# Reading an antibody interface on diphthamide biosynthesis protein 3

The surface this binder covers is made of loops and short strands, with a little helix. An acidic stretch near the target's N-terminus lies beside a proline-rich segment and a cluster of cysteines. The target is diphthamide biosynthesis protein 3 from Eumetazoa, and the binder is an antibody Fv with two chains, VH and VL.

Target sequence: MTVFHDEVEIEDFEYDEETETYYFPCPCGDRFAITKEDLENGEEVATCPSCSLIVKVIYDKEQFMCGEVIEAPKTSENKLELAQS

Starting design: VH: EVKLVESEGGLVQPGSSMKFSCTASGFTFDSAMMAWVRQVPGKGLEWVANILYNGSRIDYLDSLKSRFIISRDNAKNILYLQMSSLKSEDTATYYCARVDLDRSSYYWGQGTTLTVSS VL: DIVMTQSQKFMSTSVGDRVSVTCKASQNIRYFLAWYQQKPGQSPKALIYSATNRLSGVPDRFTGSGSGTDFTLTINNVQSEDLAYFCQQLYSVPLTFGGGTKLEIK

Co-folded model of the target and the binder:
Amino acid sequence: MTVFHDEVEIEDFEYDEETETYYFPCPCGDRFAITKEDLENGEEVATCPSCSLIVKVIYDKEQFMCGEVIEAPKTSENKLELAQS
Amino acid sequence: EVKLVESEGGLVQPGSSMKFSCTASGFTFDSAMMAWVRQVPGKGLEWVANILYNGSRIDYLDSLKSRFIISRDNAKNILYLQMSSLKSEDTATYYCARVDLDRSSYYWGQGTTLTVSS
Amino acid sequence: DIVMTQSQKFMSTSVGDRVSVTCKASQNIRYFLAWYQQKPGQSPKALIYSATNRLSGVPDRFTGSGSGTDFTLTINNVQSEDLAYFCQQLYSVPLTFGGGTKLEIK
């Protein structure tokens, strides 16, 4: 059974537009990271690259779905196409 | 049983250097994040530094990072704190600690006292 | 840096009483808060991790509560050896401590 350090809503992450990556502080001094592309692909796990702790990311997958057609008329890729949702 | 034993403290003059060691047993040292914390008599605790299990990430209290160096020897299960240019405000009890990231808490050593006085 | 504030430096109480020690964080730290007890001449000992969970061997008269920015350690049936209590945030580096609360037993 996977044991998460935390389950964190995506709204609580800090987004970096340059890297297109969401960050959340890790107590080891580094940051948990998950990319916009990962979220668009349905990924739910952000990993700390230094200590390998993991957090589960809670988000609305429709908000991050990009390029995947679930149901018209979702077209919300203004920055986040529907598939990224 | 987890056990953390700091080296003997001492009395030193301002401007001096000192190195503390912390001998660890009762757990897998090379898988554990470690820390130093200090306590001035009658005052609260002050986080000094953390070091990741493999030494690849080190963080210091900003005010100390020019003078303090944390390091570890995983073959000997020893954590170190090298302190230079010591000042009277560095007078404190220094604790070695194991950082439990899963349970978000510290396991503390016995403590060792540094006195910096002229 | 996240500032942890324990507004009561000293609290007067009696053996058998129920007391609440508070800790406030300067920003949301979720539940990444530990409580420690320190007796004179001894190193701190962890009581509570992740705001509400007792470590193994800690009596159930110690209860942690709260999340976000406001945290409380409740001590039921205060005993003569209950002396000083510190909180620590383990949300982000530097992993800062509260200033401590000392119980003065009458």
């Amino acid at each position: 059974m996977t044991v998460f350090h935390d389950e964190v809503e995506i709204e609580d992450f800090e987004y970096d537009e340059e890297t297109e990556t969401y960050y959340f502080p890790c107590p080891c001094g580094d940051r948990f990271a998950i990319t916009k592309e990962d979220l668009e692909n349905g990924e739910e796990v952000a990993t700390c690259p230094s200590c390998s702790l993991i957090v589960k990311v809670i988000y609305d997958k429709e908000q991050f779905m990009c390029g995947e057609v679930i149901e018209a008329p979702k077209t919300s890729e203004n920055k986040l196409e529907l598939a990224q949702s | 049983e987890v056990k953390l034993v700091e080296s003997e403290g001492g009395l030193v003059q301002p401007g001096s250097s000192m190195k503390f060691s912390c001998t660890a047993s009762g757990f897998t040292f090379d898988s554990a994040m470690m820390a130093w914390v200090r306590q001035v008599p009658g005052k609260g605790l002050e986080w000094v530094a953390n070091i990741l299990y493999n030494g690849s990430r080190i963080d210091y209290l900003d005010s100390l990072k020019s003078r303090f160096i944390i390091s570890r020897d995983n073959a000997k299960n020893i954590l170190y704190l090298q302190m230079s240019s010591l000042k009277s405000e560095d007078t404190a009890t220094y604790y070695c600690a194991r950082v439990d990231l899963d349970r978000s808490s510290y396991y503390w050593g016995q403590g060792t006292t540094l006195t910096v006085s002229s | 840096d996240i500032v942890m504030t324990q507004s009561q430096k000293f609290m007067s109480t009696s053996v058998g009483d129920r007391v609440s020690v508070t800790c406030k964080a300067s920003q949301n730290i979720r539940y990444f808060l530990a409580w420690y007890q320190q007796k004179p001449g001894q190193s701190p000992k962890a009581l509570i991790y992740s705001a509400t969970n007792r470590l193994s061997g800690v009596p159930d008269r110690f209860t942690g509560s709260g999340s976000g920015t406001d945290f409380t350690l409740t001590i039921n049936n205060v005993q003569s050896e209950d002396l000083a209590y510190f909180c620590q945030q383990l949300y982000s580096v530097p992993l800062t401590f509260g200033g401590g609360t000392k119980l003065e037993i009458k």

Residues are numbered sequentially along each chain, not by an antibody numbering scheme. All structures and outcomes here are model predictions, and none comes from an experiment. Each design is compared with the reference, the best design up to that point.

## Tyrosine in place of VH Arg57, phenylalanine in place of VL Tyr91

Would you rate this pair as positive, negative or null for affinity?

Result: Negative, by prediction. In CDR-H2, Arg57 lies against the target's Cys28, Gly29, Asp30 and Ser50 and hydrogen-bonds to the Gly29 backbone. Tyrosine adds a backbone bond to Asp30 but loses Cys28. In CDR-L3, Phe91 meets the target's Phe24 and Pro25 just as tyrosine does. These small changes do not explain the decline, and the starting design remains the reference.

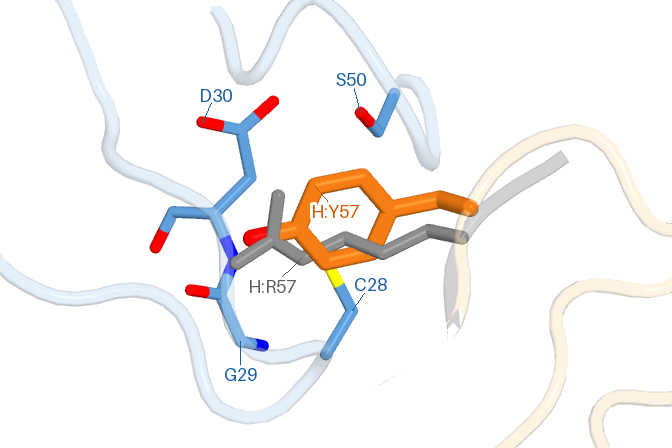
Tyrosine in place of VH Arg57, with the old side chain gray, the new one orange, and the target's Cys28, Gly29, Asp30 and Ser50 blue. Dashes in these pictures mark polar contacts in a single prediction; the text goes by what most predictions agree on, which may be fewer bonds.

## Histidine in place of VL Phe32, tryptophan in place of VL Leu95

With these substitutions, would the complex be more or less stable?

Result: More stable, the model predicts. In CDR-L3, Leu95 only grazes the target's Pro27, whereas the larger tryptophan rests on Pro27 and Gly29. In CDR-L1, histidine trades phenylalanine's packing against the target's His5 and Asp6 for light contact with Asp6 and Phe24. VH Tyr53 and Asp102 gain hydrogen bonds to the target's Ser52 backbone and His5, respectively. Neither substitution can be credited alone, and both enter the reference.

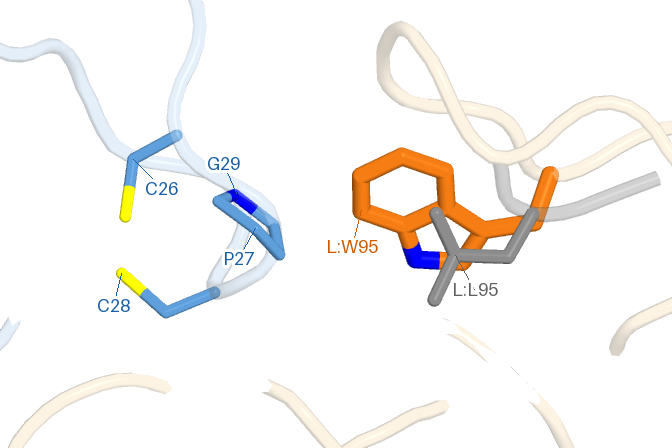
Tryptophan in place of VL Leu95, beside the target's Cys26 through Gly29.

## Glutamine in place of VH Leu52, arginine in place of VH Asp102, isoleucine in place of VL Arg30

Does this variant hold the target more tightly?

Result: Seemingly not; its predicted grip loosens greatly, and the model cannot place it reliably. In the reference, Arg30 of CDR-L1 forms salt bridges with the target's Asp6 and Asp12, which isoleucine cannot do. Leu52 covers the target's Ser50 and Cys51, and Asp102 bonds to its His5. The lost salt bridges are a plausible cause, though all three sites change together.

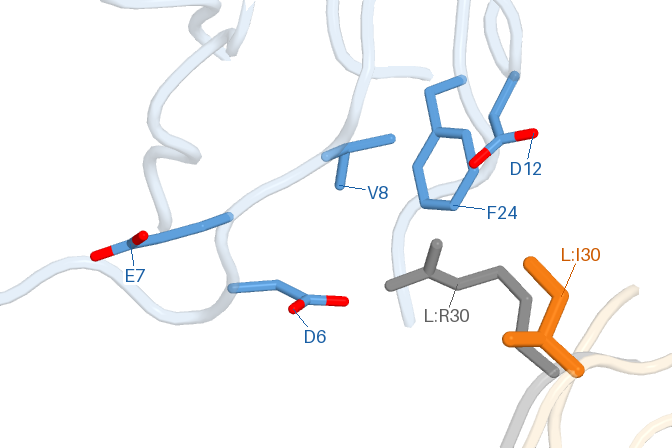
Isoleucine in place of VL Arg30, overlaid on the reference pose near the target's Asp6, Asp12 and Phe24.

## Tyrosine in place of VL Leu90, glutamate in place of VL Ser92

Do these CDR-L3 substitutions strengthen the binder's hold?

Result: No, predicted binding gets weaker. Leu90 has no consistent contact with the target, while tyrosine reaches its His5. Glu92 only brushes the target's Pro25, where serine sits snugly. The pose shifts, and VH Leu52 and Tyr53 lose the target's Cys51, so the new contacts may come at the expense of the fit in CDR-H2.

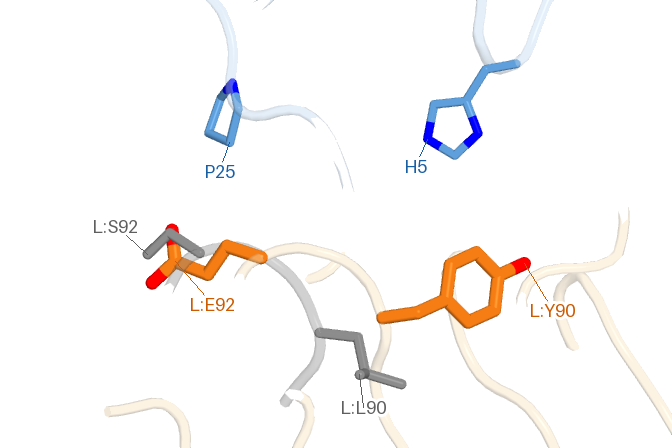
Tyrosine in place of VL Leu90 and glutamate in place of VL Ser92, with the target's His5 and Pro25.

## Valine in place of VH Tyr53, tyrosine in place of VH Ser56, arginine in place of VL Tyr91

Weaker or stronger: the binder with these three?

Result: Much weaker in the prediction, with no dependable pose. In the reference, Tyr53 touches the target's Cys51 and bonds to its Ser52 backbone, Ser56 skims its Ser50, and Tyr91 lies on its Phe24 and Pro25. Removing two contacting rings and putting a charge against a nonpolar patch could each contribute.

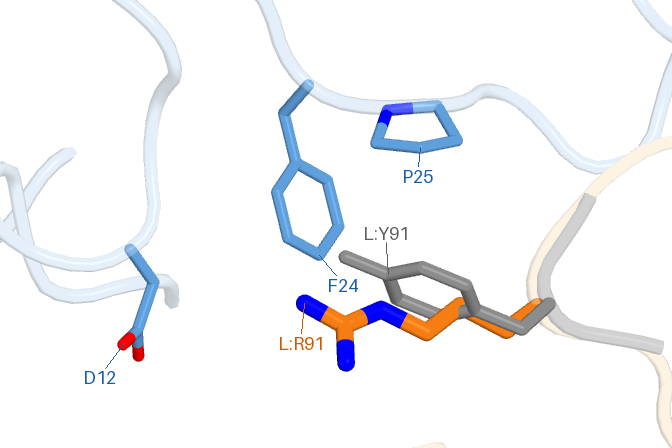
Arginine in place of VL Tyr91, overlaid on the reference pose near the target's Asp12, Phe24 and Pro25.

## Aspartate in place of VH Ser56, methionine in place of VH Arg57, aspartate in place of VL Ser92

Is this set positive, negative or null for affinity?

Result: Positive, the model suggests. Met57 still covers the target's Gly29, Asp30 and Ser50, despite giving up arginine's backbone bond to Gly29 and salt bridge with Asp30. Asp56 loses serine's faint contact with Ser50, and Asp92 stays on the target's Pro25.

The new contacts appear in CDR-L1, where VL His32 packs against the target's His5 and bonds to Asp6, and VL Arg30 bonds to the Glu7 backbone. Better seating of that loop may outweigh the lost bonds, which include those of VH Tyr53 and Asp102. All three substitutions join the reference.

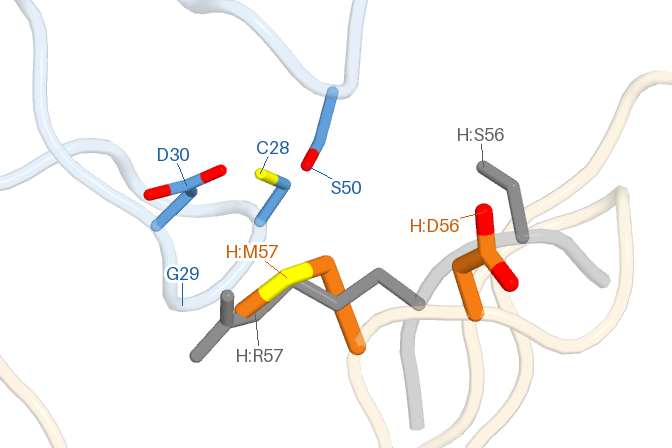
Methionine in place of VH Arg57 and aspartate in place of VH Ser56, near the target's Cys28, Gly29, Asp30 and Ser50.

## Isoleucine in place of VH Leu101, phenylalanine in place of VL His32

Would this pair make the complex more or less stable?

Result: Far less stable, by prediction, and no trustworthy pose emerges. Leu101 of CDR-H3 nestles against the target's Pro27, Cys28 and Leu53, and isoleucine branches closer to the backbone, which may spoil that fit. Phenylalanine cannot make histidine's hydrogen bond to the target's Asp6. The starting design does dock with Phe32, however, so that loss may not be the whole explanation.

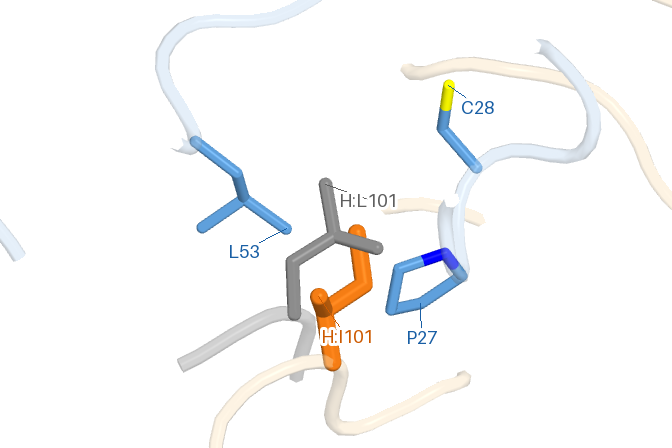
Isoleucine in place of VH Leu101, with the target's Pro27, Cys28 and Leu53.

## Arginine in place of VH Tyr53, isoleucine in place of VH Leu101, methionine in place of VL Trp95

Does this variant grip the target more tightly?

Result: Seemingly not; the modelled grip is far looser. Arg53 only skirts the target's Ser50 to Ser52, where tyrosine rests on Cys51. Ile101 keeps the target's Pro27 and Leu53 but loses Cys28, and Met95 touches Pro27 as tryptophan does. Thinner packing around the cysteines may be responsible. Both designs with Ile101 fare badly, though neither isolates it.

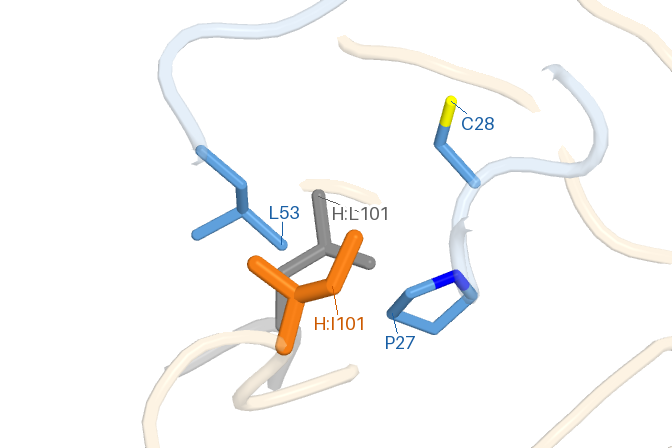
Isoleucine in place of VH Leu101 in this design, beside the target's Pro27, Cys28 and Leu53.

## Leucine in place of VL Tyr31, proline in place of VL Tyr91

Does exchanging these tyrosines strengthen binding?

Result: No, predicted binding gets much weaker, and the pose becomes uncertain. Tyr31 of CDR-L1 both packs against and hydrogen-bonds to the target's Asp6, and leucine's side chain has no polar group to offer. Proline removes the broad ring lying on the target's Phe24 and Pro25 and may also distort CDR-L3.

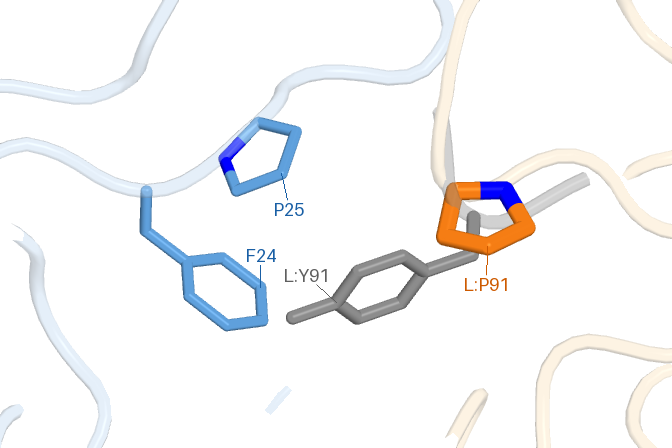
Proline in place of VL Tyr91, overlaid on the reference pose beside the target's Phe24 and Pro25.

## Arginine in place of VH Met57, leucine in place of VL Tyr91

Weaker or stronger: the binder with this pair?

Result: Weaker, as computed. Arginine regains its bond to the target's Gly29 backbone and its salt bridge with Asp30, though it packs less on Gly29 than methionine does. Leu91 keeps the target's Phe24 but loses Pro25, and VL His32 slips off the target's His5. The restored polar contacts apparently cannot make up for the lost packing.

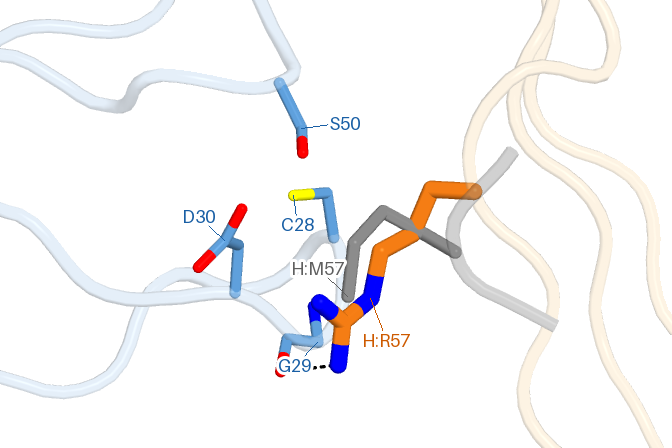
Arginine in place of VH Met57, with the target's Cys28, Gly29, Asp30 and Ser50.

## Leucine in place of VL Trp95

Would you rate this reversion as positive, negative or null for affinity?

Result: Positive, according to the prediction, and Leu95 enters the reference. Leucine contacts the target's Pro27 just as tryptophan does. VL Val93 gains the target's Gly29, while VH Leu101 loses its Cys28. The contacts offer little explanation, but the larger ring seems unnecessary here. This also hints that His32 drove the earlier gain it shared with Trp95, although the surrounding residues have since changed.

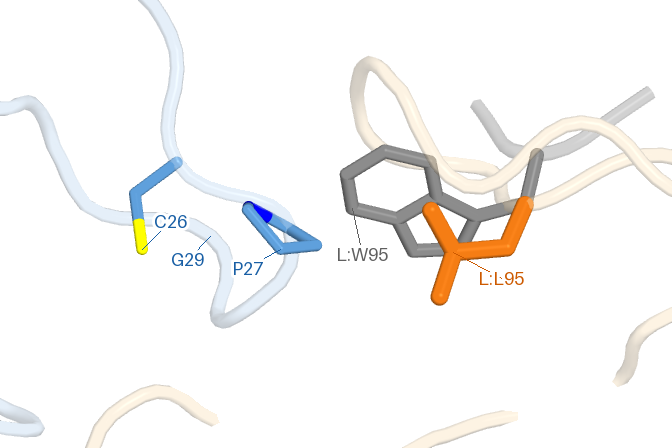
Leucine in place of VL Trp95, near the target's Cys26, Pro27 and Gly29.

## Tyrosine in place of VL Leu90

With this substitution alone, would the complex be more or less stable?

Result: Much less stable, the model predicts. Leu90 lightly touches the target's Pro27, and tyrosine adds only a glancing contact with its His5. Meanwhile, VH Tyr53 loses a hydrogen bond it now makes to the target's Ser50 backbone. The ring may disturb how the loops sit, but the contacts hardly account for so large a drop.

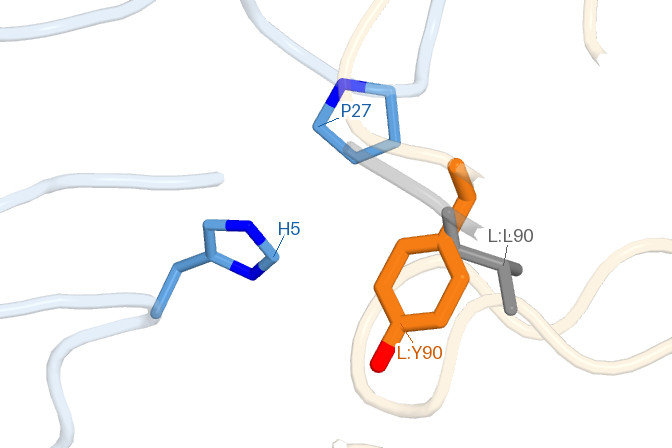
Tyrosine in place of VL Leu90, with the target's His5 and Pro27.

## Isoleucine in place of VH Tyr106, tyrosine in place of VL Leu90

Does this combination hold the target more tightly?

Result: Seemingly not; its predicted grip loosens. Position 106 of CDR-H3 makes no lasting target contact with either side chain, and Tyr90 again just brushes the target's His5 and Pro27. VH Leu52 and Leu101 gain the target's Cys28, while VH Met57 loses its Ser50. The decline is smaller than with Tyr90 alone, so Ile106 may soften it indirectly.

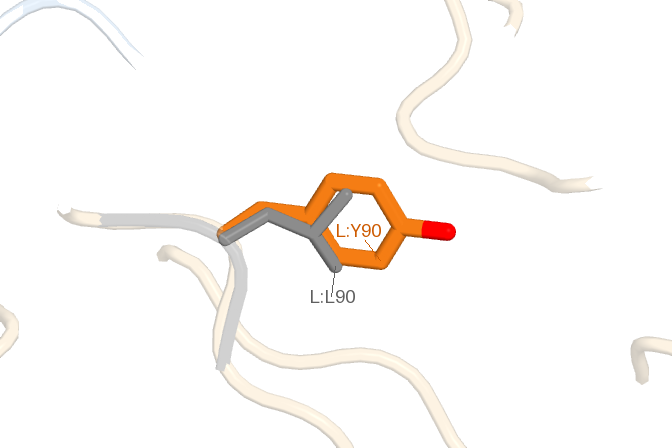
Tyrosine in place of VL Leu90, with no target residue near enough to be drawn.

## Phenylalanine in place of VH Leu101, methionine in place of VL Leu95

Do these larger hydrophobic side chains strengthen the hold?

Result: No, binding is expected to be much weaker. Phe101 keeps the target's Pro27 and Leu53 and exchanges Cys51 for Cys28, while Met95 stays on Pro27. Farther away, VH Tyr53 and VL Tyr31 lose their bonds to the backbone of the target's Ser50 and His5, respectively. Extra bulk in the center may unseat both edges.

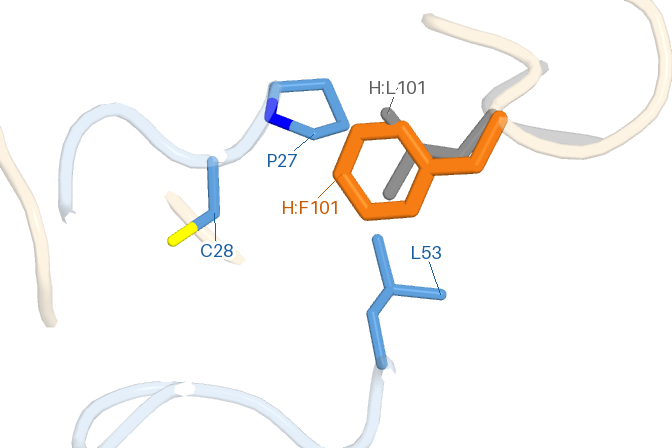
Phenylalanine in place of VH Leu101, with the reference binder overlaid on the new pose near the target's Pro27, Cys28 and Leu53.

## Tyrosine in place of VL His32

Weaker or stronger: the binder with this single substitution?

Result: Far weaker, by prediction. Tyrosine keeps histidine's packing on the target's His5 and Asp6 and its hydrogen bond to Asp6, and even adds Phe24. Its neighbors lose ground, however: VL Arg30 stops packing on Asp6, VL Tyr31 loses its His5 backbone bond, and VL Leu95 leaves the target's Pro27. The longer side chain probably crowds a site that suits histidine.

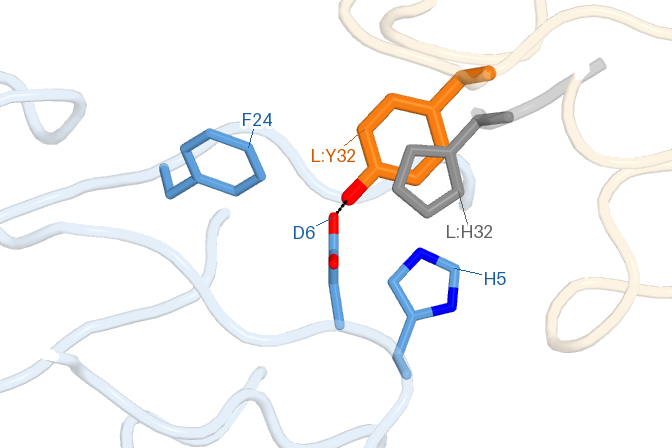
Tyrosine in place of VL His32, with the target's His5, Asp6 and Phe24.

## Arginine in place of VL Tyr91, tryptophan in place of VL Asp92

Is this pair positive, negative or null for affinity?

Result: Strongly negative, as modelled. Arg91 abandons the target's Phe24 and Pro25 for a salt bridge with its Asp6. Trp92 covers both vacated residues, where aspartate touches only Pro25. VL Tyr31 loses its hydrogen bond and packing with Asp6, suggesting that arginine competes for an acid CDR-L1 already serves well.

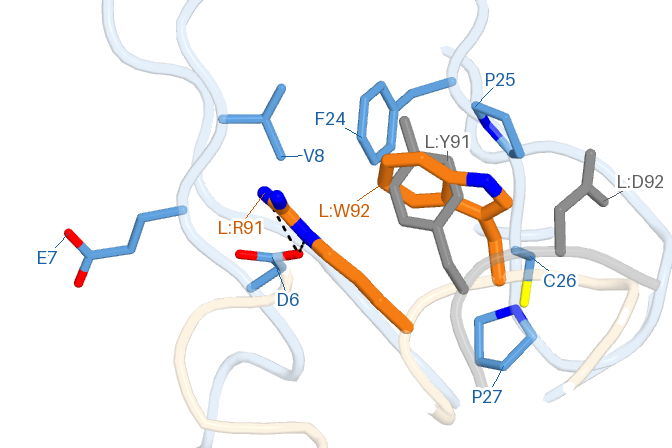
Arginine in place of VL Tyr91 and tryptophan in place of VL Asp92, near the target's Asp6, Phe24 and Pro25.

## The final design

The best design overall is the reference that results from restoring VL Leu95. It differs from the start by VH Asp56, VH Met57, VL His32 and VL Asp92. Its predicted binding is far better than the start's, and the model is confident about its interface.

Final design: VH: EVKLVESEGGLVQPGSSMKFSCTASGFTFDSAMMAWVRQVPGKGLEWVANILYNGDMIDYLDSLKSRFIISRDNAKNILYLQMSSLKSEDTATYYCARVDLDRSSYYWGQGTTLTVSS VL: DIVMTQSQKFMSTSVGDRVSVTCKASQNIRYHLAWYQQKPGQSPKALIYSATNRLSGVPDRFTGSGSGTDFTLTINNVQSEDLAYFCQQLYDVPLTFGGGTKLEIK

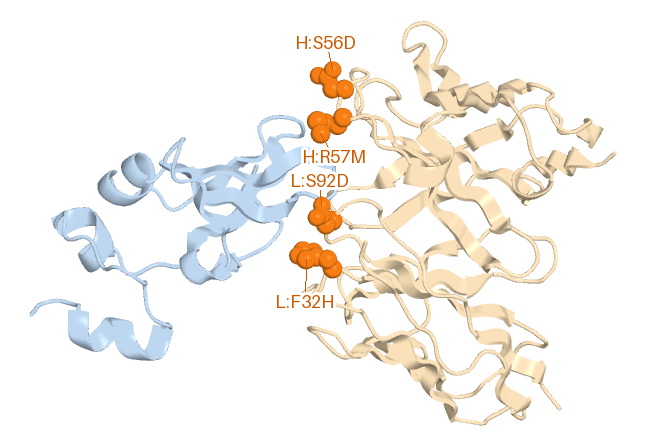
The whole final complex, with the target pale blue, the binder pale orange and the side chains that differ from the start as orange spheres.

## What this target wants from a binder

At the target's acidic stretch, the predictions favor a closely fitted polar CDR-L1. VL Arg30 supplies a positive charge for the target's Asp6 and Asp12, VL Tyr31 bonds to His5 and Asp6, and VL His32 offers Asp6 a compact hydrogen-bonding ring.

In the center, they favor nonpolar packing of the appropriate size: VL Tyr91 on the target's Phe24 and Pro25, VL Leu95 on Pro27, and VH Leu101 against Pro27, Cys51 and Leu53. VL Asp92 and Val93 add contacts with Pro25 and Gly29. On the VH side, Met33 meets the target's Cys28, Leu52 and Tyr53 engage Ser50, and Met57 spans Gly29, Asp30 and Ser50 without needing a charge.

The predictions argue most directly against tyrosine at VL 32 or VL 90 and tryptophan at VL 95. Every design replacing VL Tyr91 or VH Leu101 also ranks lower, though always with other substitutions present. Throughout, they give little reward to a new hydrogen bond or salt bridge that costs neighboring residues their fit.